The target is a nucleotidyltransferase domain-containing protein from Bacteroidota.

Target sequence: MDTATREYLLAKKEKVSKQFKKVMQELYGERLAKVILYGSYARGDFHEESDIDFLVVLNDESINTFREVKFVNEQINKIVLEWSMAISFVPMNIKRFEKAKTPLLHFIRKEGKIL

Starting nanobody, numbered sequentially along the chain: EVQLVESGGGQVETGGSLRLSCQASGSISSILDMAWFRQRPGKEREFVATIFIDDDSATYGSSVKGRFTISRDNAKSTVYLQMNSLKPEDTAVYYCYAFLRGGESWGQGTQVTVSS

Computed backbone of the complex, before any changes:
């Protein structure tokens, strides 16, 4: 991927990240604890076909991932279609975010960026 | 479909300023952002700046931040690149670009030459 395309994608990623956070705030309200960017866009080693990876931390005691995906899917797809940038949405309750020791959370704690 | 017409290129001395213009026509309501790219002699293309139509927020390439400003005039569907403190390294062909739903459009380019 050439340097011009990389810098332009970073500019669009910033716009998409702000819009994604705003949409999450609107959908979740007080349930929303944090939105965290992780993965290749957080590290800087993304390619043109890379997803923008977001972890969405919710204040709930427990969540059902499938239900949360269904809840947000239409609004996320609108962002994807508007900007031609793929989005990965991963919901997690705050207790798991703070305490779980999974490989995914290891990398998010190391490289993630709170939005 | 969107057509882009650039103007404002030319020669200027080091430390000088130039203002590039890009006028968009056609299906301009579909435009999401307008940007400038440049290609220096013997170099790969570089991202210069973009402006997002919905809120006029702007983002700049690292090589021009602080010296260049992108702006637009909504009434004329025109985007500007104000280039200050120009250096010989800014010598390039500058291309206007529009990103829109389902596509993109490029201008033909305008030459900027910065003499020492």
């Amino acid at each position: 991927m050439d340097t011009a395309t990389r810098e332009y994608l970073l500019a669009k990623k910033e716009k998409v990240s702000k819009q994604f956070k705003k949409v999450m705030q609107e959908l979740y309200g007080e349930r929303l604890a944090k939105v965290i960017l992780y993965g290749s866009y957080a590290r800087g080693d993304f390619h043109e076909e890379s997803d923008i990876d977001f972890l969405v931390v919710l204040n709930d005691e427990s969540i059902n991932t499938f239900r949360e995906v269904k809840f947000v899917n239409e609004q996320i797809n609108k962002i994807v279609l508007e900007w031609s940038m793929a989005i990965s949405f991963v919901p997690m309750n705050i207790k798991r975010f703070e305490k779980a020791k999974t490989p995914l959370l290891h990398f998010i704690r190391k490289e993630g960026k709170i939005l | 479909e969107v057509q882009l017409v650039e103007s404002g290129g030319g020669q200027v001395e080091t430390g000088g300023s130039l203002r590039l213009s890009c006028q968009a026509s056609g299906s301009i309501s579909s435009i999401l952002d307008m940007a400038w790219f440049r290609q220096r002699p013997g170099k790969e293309r570089e991202f210069v700046a973009t402006i997002f139509i919905d809120d006029d927020s702007a983002t700049y390439g690292s090589s021009v931040k602080g010296r260049f400003t992108i702006s637009r005039d909504n009434a004329k569907s025109t985007v500007y690149l104000q280039m200050n403190s120009l250096k010989p390294e800014d010598t390039a062909v500058y291309y206007c670009y529009a990103f829109l739903r389902g596509g993109e459009s490029w201008g033909q380019g305008t030459q900027v030459t910065v003499s020492s």

Every structure and binding outcome here comes from computation, and nothing has been measured.

Binding is evaluated for F52→Q/F99→K, which is predicted to hurt it. In the parent sequence, F52 in CDR2 rests against target K15 and W83, and F99 in CDR3 against target K12, W83 and S84. Q52 keeps only W83, while K99 hardly reaches the target. Binder D33 gains a salt bridge to target K12, but binder D54 and D55 lose theirs to K15, and D54 ends up near the like charge of target E82. Losing aromatic surface probably loosens this region, though neither replacement can be blamed alone.

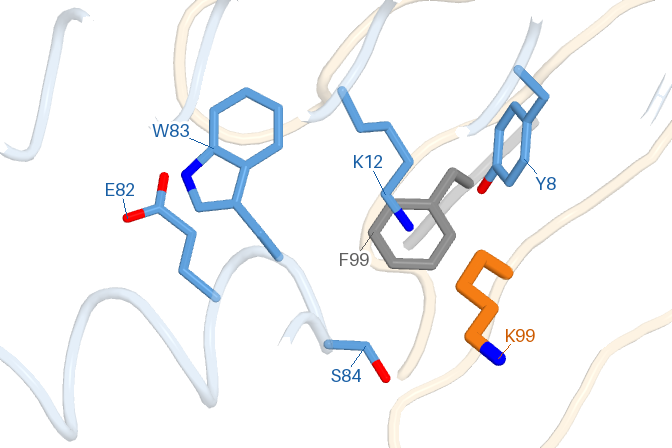
Close-up of F99→K with target Y8, K12, E82, W83 and S84, showing the old side chain in gray, the new one in orange and target residues in blue. Dashes in these pictures mark polar contacts in a single prediction; some don't hold up in repeat predictions, and the text doesn't count them.

T50→D: a much worse binder, by prediction. T50 in CDR2 only grazes target Y8 and A11, yet the variant has no reliable docked position. A carboxylate may be costly beside these largely nonpolar side chains, or the threonine may support the nanobody's own structure.

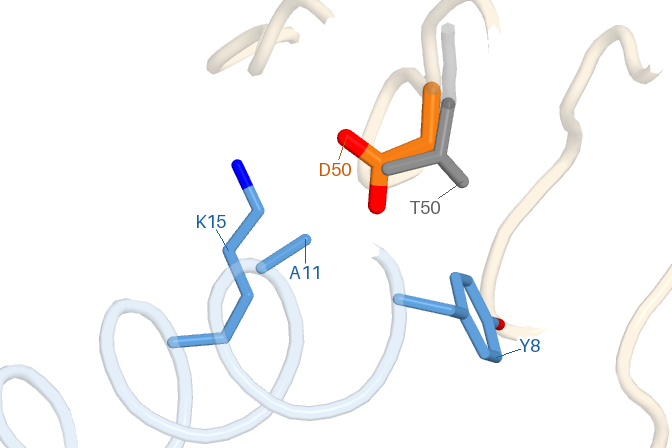
Close-up of T50→D with target Y8, A11 and K15.

With Y97→P, the binder is expected to bind far less tightly. Y97, at the base of CDR3, lies against target Y8, and without it the complex cannot be modelled with confidence. Proline removes the aromatic ring and a backbone hydrogen-bond donor, so both the contact and the local fold could suffer.

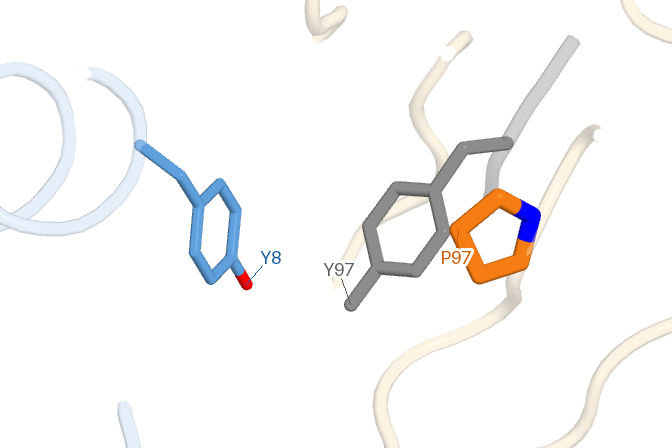
Close-up of Y97→P with target Y8.

Binding is evaluated for F52→L/D54→E, which hurts it badly in the prediction. These CDR2 positions both meet target K15: F52 lies against it and W83, and D54 forms a salt bridge with it. The replacements preserve hydrophobicity and charge, but no dependable binding arrangement emerges. Shape or reach may matter at either position.

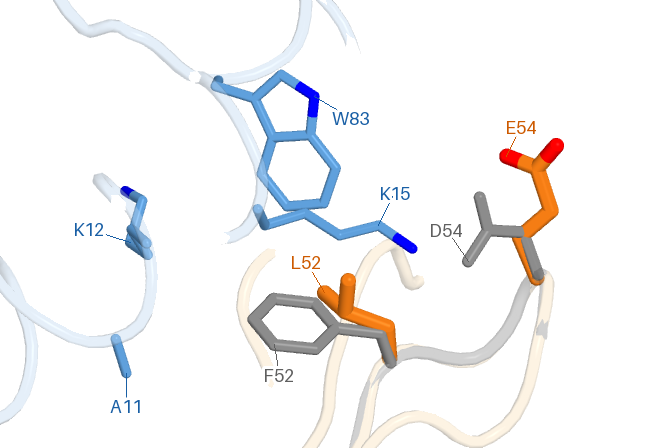
Close-up of F52→L/D54→E, laid onto the parent's pose, with target A11, K12, K15 and W83.

S57→I: a better predicted binder, and the new parent sequence. S57 in CDR2 brushes target K15, whereas I57 brushes K18, further along the same helix. Neither contact is substantial, so the contacts do not explain the gain.

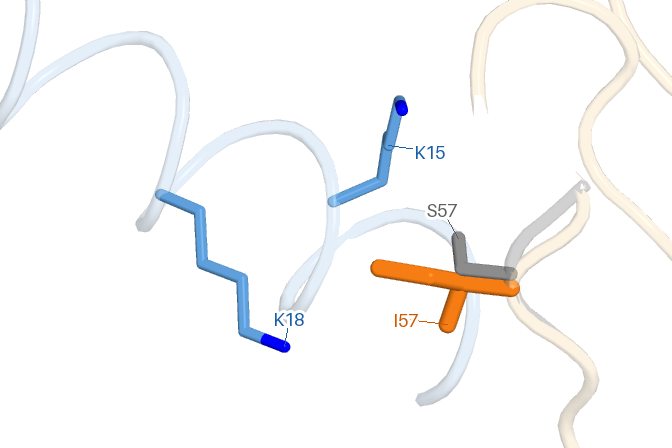
Close-up of S57→I with target K15 and K18.

With T59→I, the binder is predicted to bind less tightly, and T59 stays. The threonine in CDR2 sits against target A11, but the isoleucine meets A4, E7 and Y8 as the whole nanobody shifts. Binder T50 and F52 gain contact with target Y8, and F52 also with K12. Meanwhile, framework F37 leaves target A4 and Y8, and framework F47 leaves E7. In this background, the larger side chain seems to come at the expense of the framework's fit.

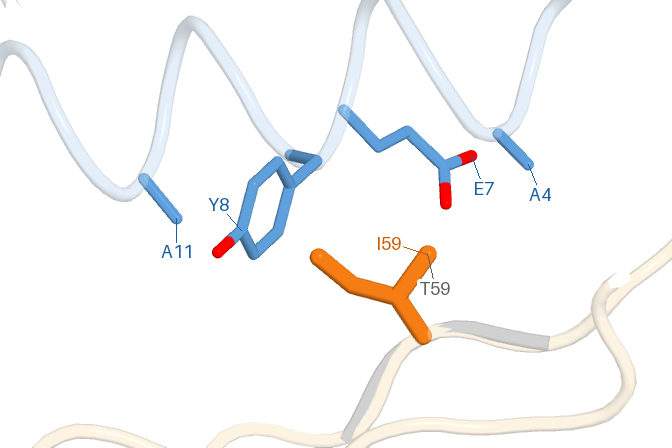
Close-up of T59→I, with the old binder laid onto the new pose, showing target A4, E7, Y8 and A11.

Binding is evaluated for F99→D, which is predicted to weaken it. The CDR3 phenylalanine lies against target K12 and W83. Aspartate instead makes a hydrogen bond to target Y8 and a salt bridge to K12. These look attractive, but they apparently do not repay the loss of a ring that covers tryptophan and the aliphatic part of lysine.

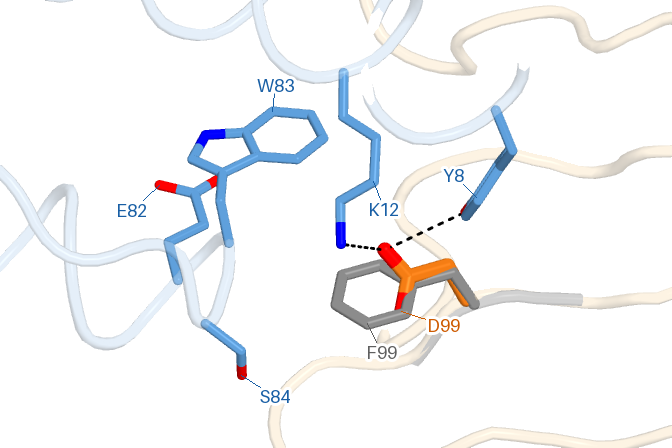
Close-up of F99→D with target Y8, K12, E82, W83 and S84.

R101→P: a better binder in the model, carried forward alongside I57. R101 in CDR3 forms a salt bridge with target E82, while proline makes only glancing contact with L81 and E82. The salt bridge is evidently dispensable. Proline may hold the loop in a useful shape, although the contacts themselves do not account for the improvement.

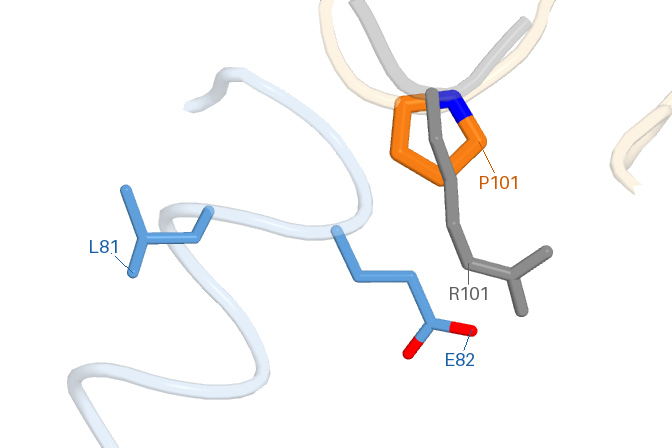
Close-up of R101→P with target L81 and E82.

With T59→I, now on the parent sequence containing P101, the binder is expected to bind far less tightly. The threonine's contact with target A11 gives way to a complex too uncertain to interpret. As before, isoleucine alone is poorly accommodated in a binder with these surrounding residues.

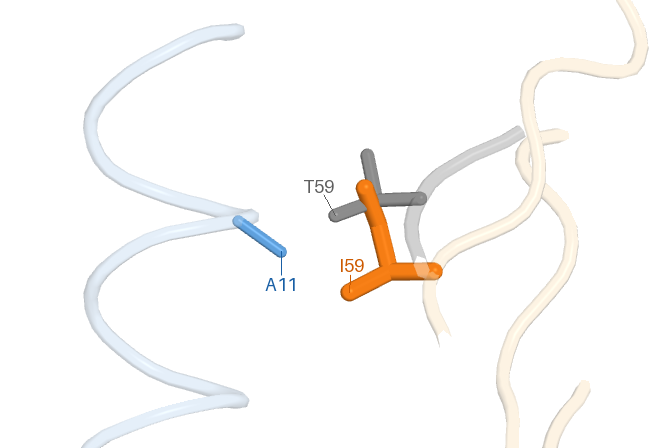
Close-up of T59→I with target A11.

Binding is evaluated for D33→E/F52→W, which sharply reduces it in the prediction. D33 in CDR1 lies against target Y8 and hydrogen-bonds to it, while binder F52 now touches target A11, K15 and W83. The variant finds no convincing position on the target. Both replacements enlarge a side chain already in contact, so crowding is plausible, but their effects cannot be separated.

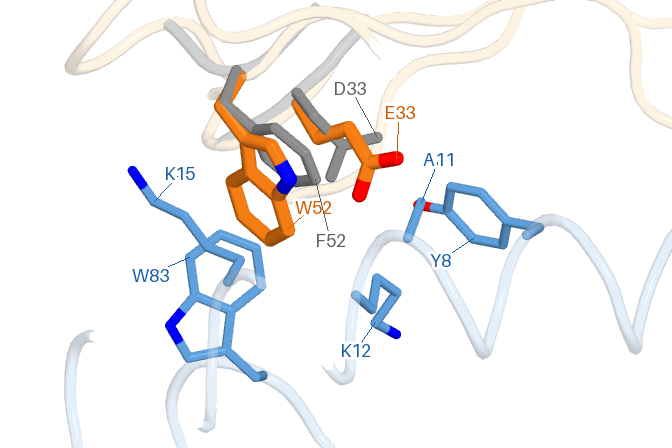
Close-up of D33→E/F52→W, laid onto the parent's pose, with target Y8, A11, K12, K15 and W83.

D33→N/T59→I: a better predicted binder, and both replacements join the parent sequence. N33 keeps the hydrogen bond to target Y8, though it no longer packs against that residue. I59 sits on target A11 as the threonine did, and binder F52 loses its own contact with A11. Because T59→I alone fares very poorly on the same parent, N33 appears to make the isoleucine acceptable. Removing a charge beside Y8 may help, but the contacts do not reveal how the positions are coupled.

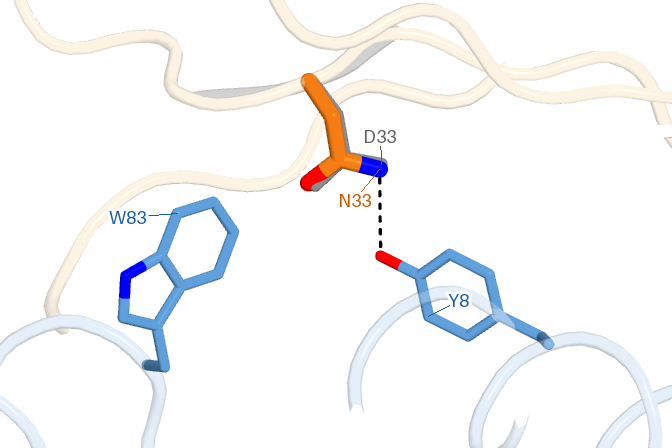
Close-up of D33→N with target Y8 and W83.

With T50→S, the binder is predicted to bind far less tightly. Binder T50 still has only marginal contact with target Y8 and A11, yet removing its methyl group leaves the docking uncertain. Serine is neutral, so charge cannot explain both this result and that of T50→D. Both replacements lose threonine's branched shape, which may fill a small space or steady the strand leading into CDR2.

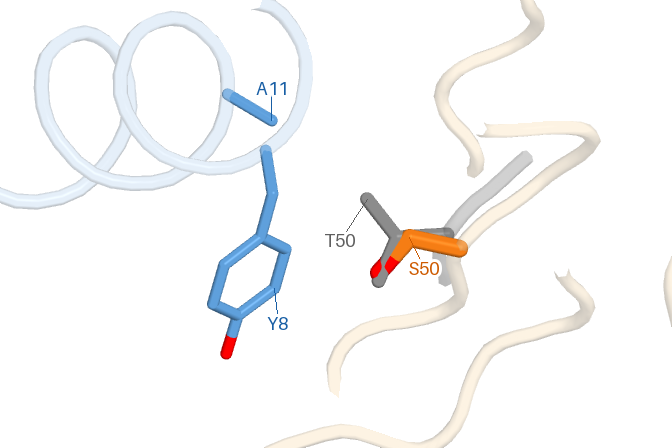
Close-up of T50→S with target Y8 and A11.

Binding is evaluated for F52→L alone, which is predicted to hurt it severely. The phenylalanine's contacts with target K15 and W83 are replaced by no trustworthy arrangement. This variant isolates position 52 and suggests that hydrophobicity is not enough: the flat ring probably fits these residues in a way that leucine cannot. It could also explain the earlier F52→L/D54→E result, leaving the effect of E54 unknown.

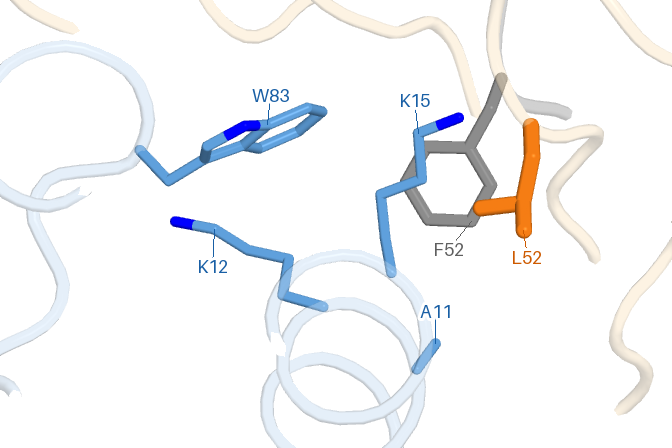
Close-up of F52→L, laid onto the parent's pose, with target A11, K12, K15 and W83.

I59→V/P101→F: a much worse binder, as modelled. V59 in CDR2 still touches target A11, and F101 in CDR3 rests against target E82, which proline barely reaches. The contacts therefore do not explain the drop. A smaller side chain at 59, a less constrained loop at 101, or both could be responsible.

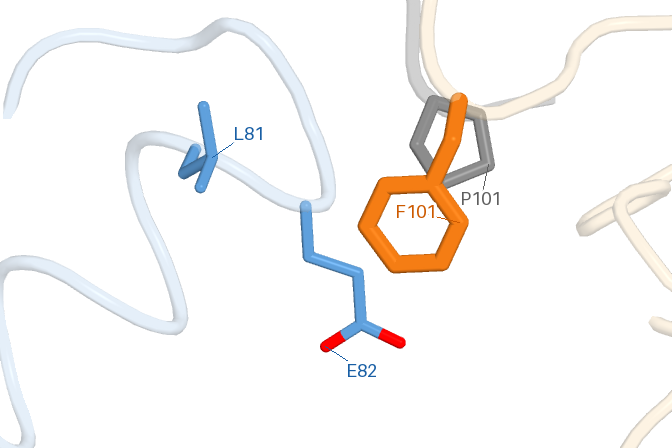
Close-up of P101→F with target L81 and E82.

With D55→Y/F99→Y, the binder is expected to bind far less tightly, and its placement becomes unreliable. The CDR2 replacement removes the salt bridge from D55 to target K15. The CDR3 replacement adds a hydroxyl to the ring that meets target K12 and W83. Either the lost charge or the added bulk and polarity could be costly.

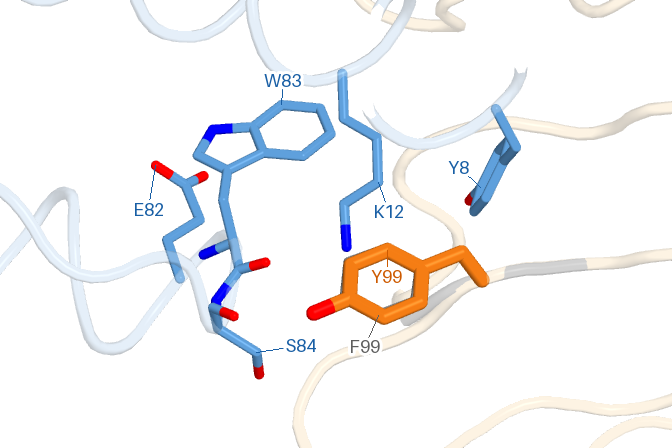
Close-up of F99→Y, laid onto the parent's pose, with target Y8, K12, E82, W83 and S84.

Binding is evaluated for the reversion I59→T, which greatly weakens it in the prediction. Both side chains touch target A11, and the variant even gains a backbone hydrogen bond between binder S62 and target E7, so the contacts offer no clear cause. The comparison does show that N33 alone does not deliver the earlier gain. Isoleucine may cover A11 better, but it is favored only when paired with N33.

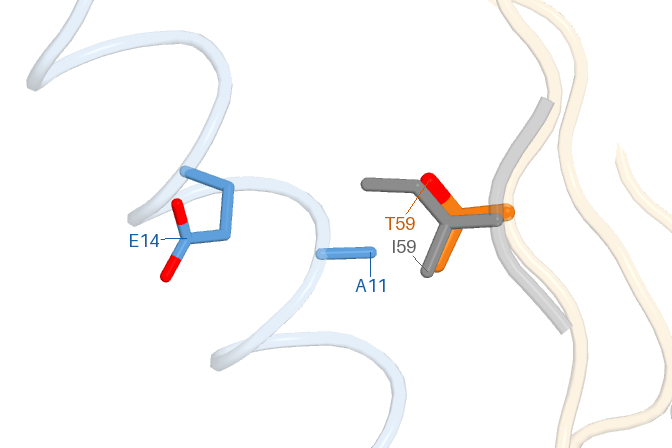
Close-up of I59→T with target A11 and E14.

Y97→V/F99→L: a far worse predicted binder, with no well-defined position on the target. In the parent sequence, Y97 both lies against target Y8 and hydrogen-bonds to it, and F99 covers target K12 and W83. Smaller aliphatic residues give up both CDR3 rings and the tyrosine hydroxyl. The result agrees with the earlier losses at these positions, without showing which replacement costs more.

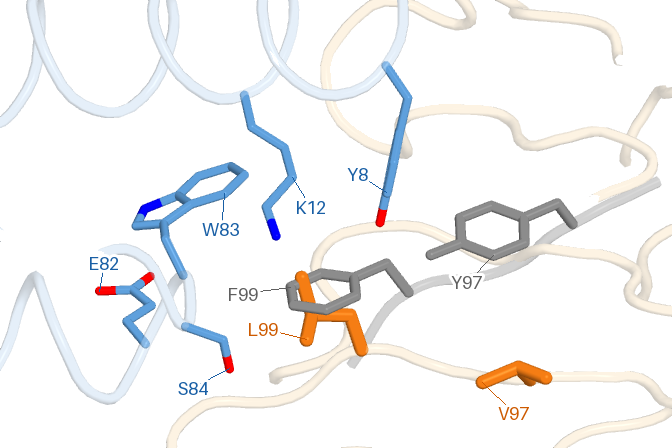
Close-up of Y97→V/F99→L with target Y8, K12, E82, W83 and S84.

The best design overall carries D33→N/S57→I/T59→I/R101→P. It is predicted to bind far better than the starting nanobody, and its interface is modelled with confidence.

Final sequence: EVQLVESGGGQVETGGSLRLSCQASGSISSILNMAWFRQRPGKEREFVATIFIDDDIAIYGSSVKGRFTISRDNAKSTVYLQMNSLKPEDTAVYYCYAFLPGGESWGQGTQVTVSS

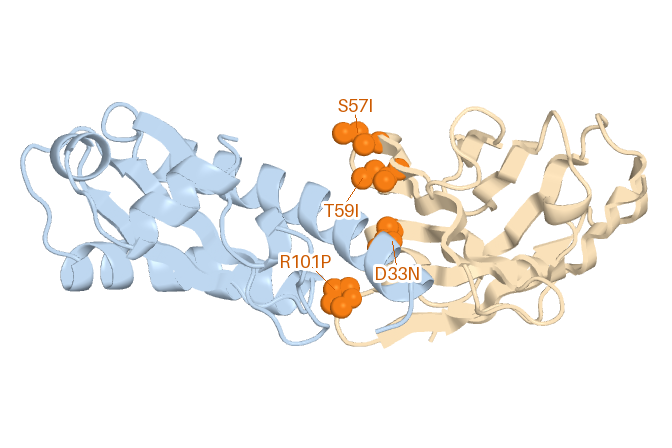
The whole final complex, with the target in pale blue, the binder in pale orange and the side chains that differ from the start as orange spheres.

The predictions favor a binder that covers the target's N-terminal helix, from A4 to K15, together with the neighboring E82 and W83. Target Y8 is central, with binder F37, F47 and Y97 against it and hydrogen bonds from N33 and Y97. Around target W83, the favored arrangement is phenylalanine at binder positions 52 and 99, which also meet K15 and K12 respectively, with binder L32 alongside. Binder D54 and D55 supply negative charge for target K15. At the start of the helix, framework R45 engages target D2, A4 and T5, and S62 hydrogen-bonds to E7. Binder L32 and these framework residues are never varied, and D54 and D55 change only alongside other positions, so their individual importance is inferred from the structures.

The predictions also favor threonine at binder position 50, isoleucine at 57, proline at 101, and N33 with I59 as a pair. They disfavor giving up the rings at 52, 97 or 99, even for new polar contacts, and introducing I59 while D33 remains. Conservative replacements deserve caution too, since T50→S and F52→L are each enough to cause a large predicted loss.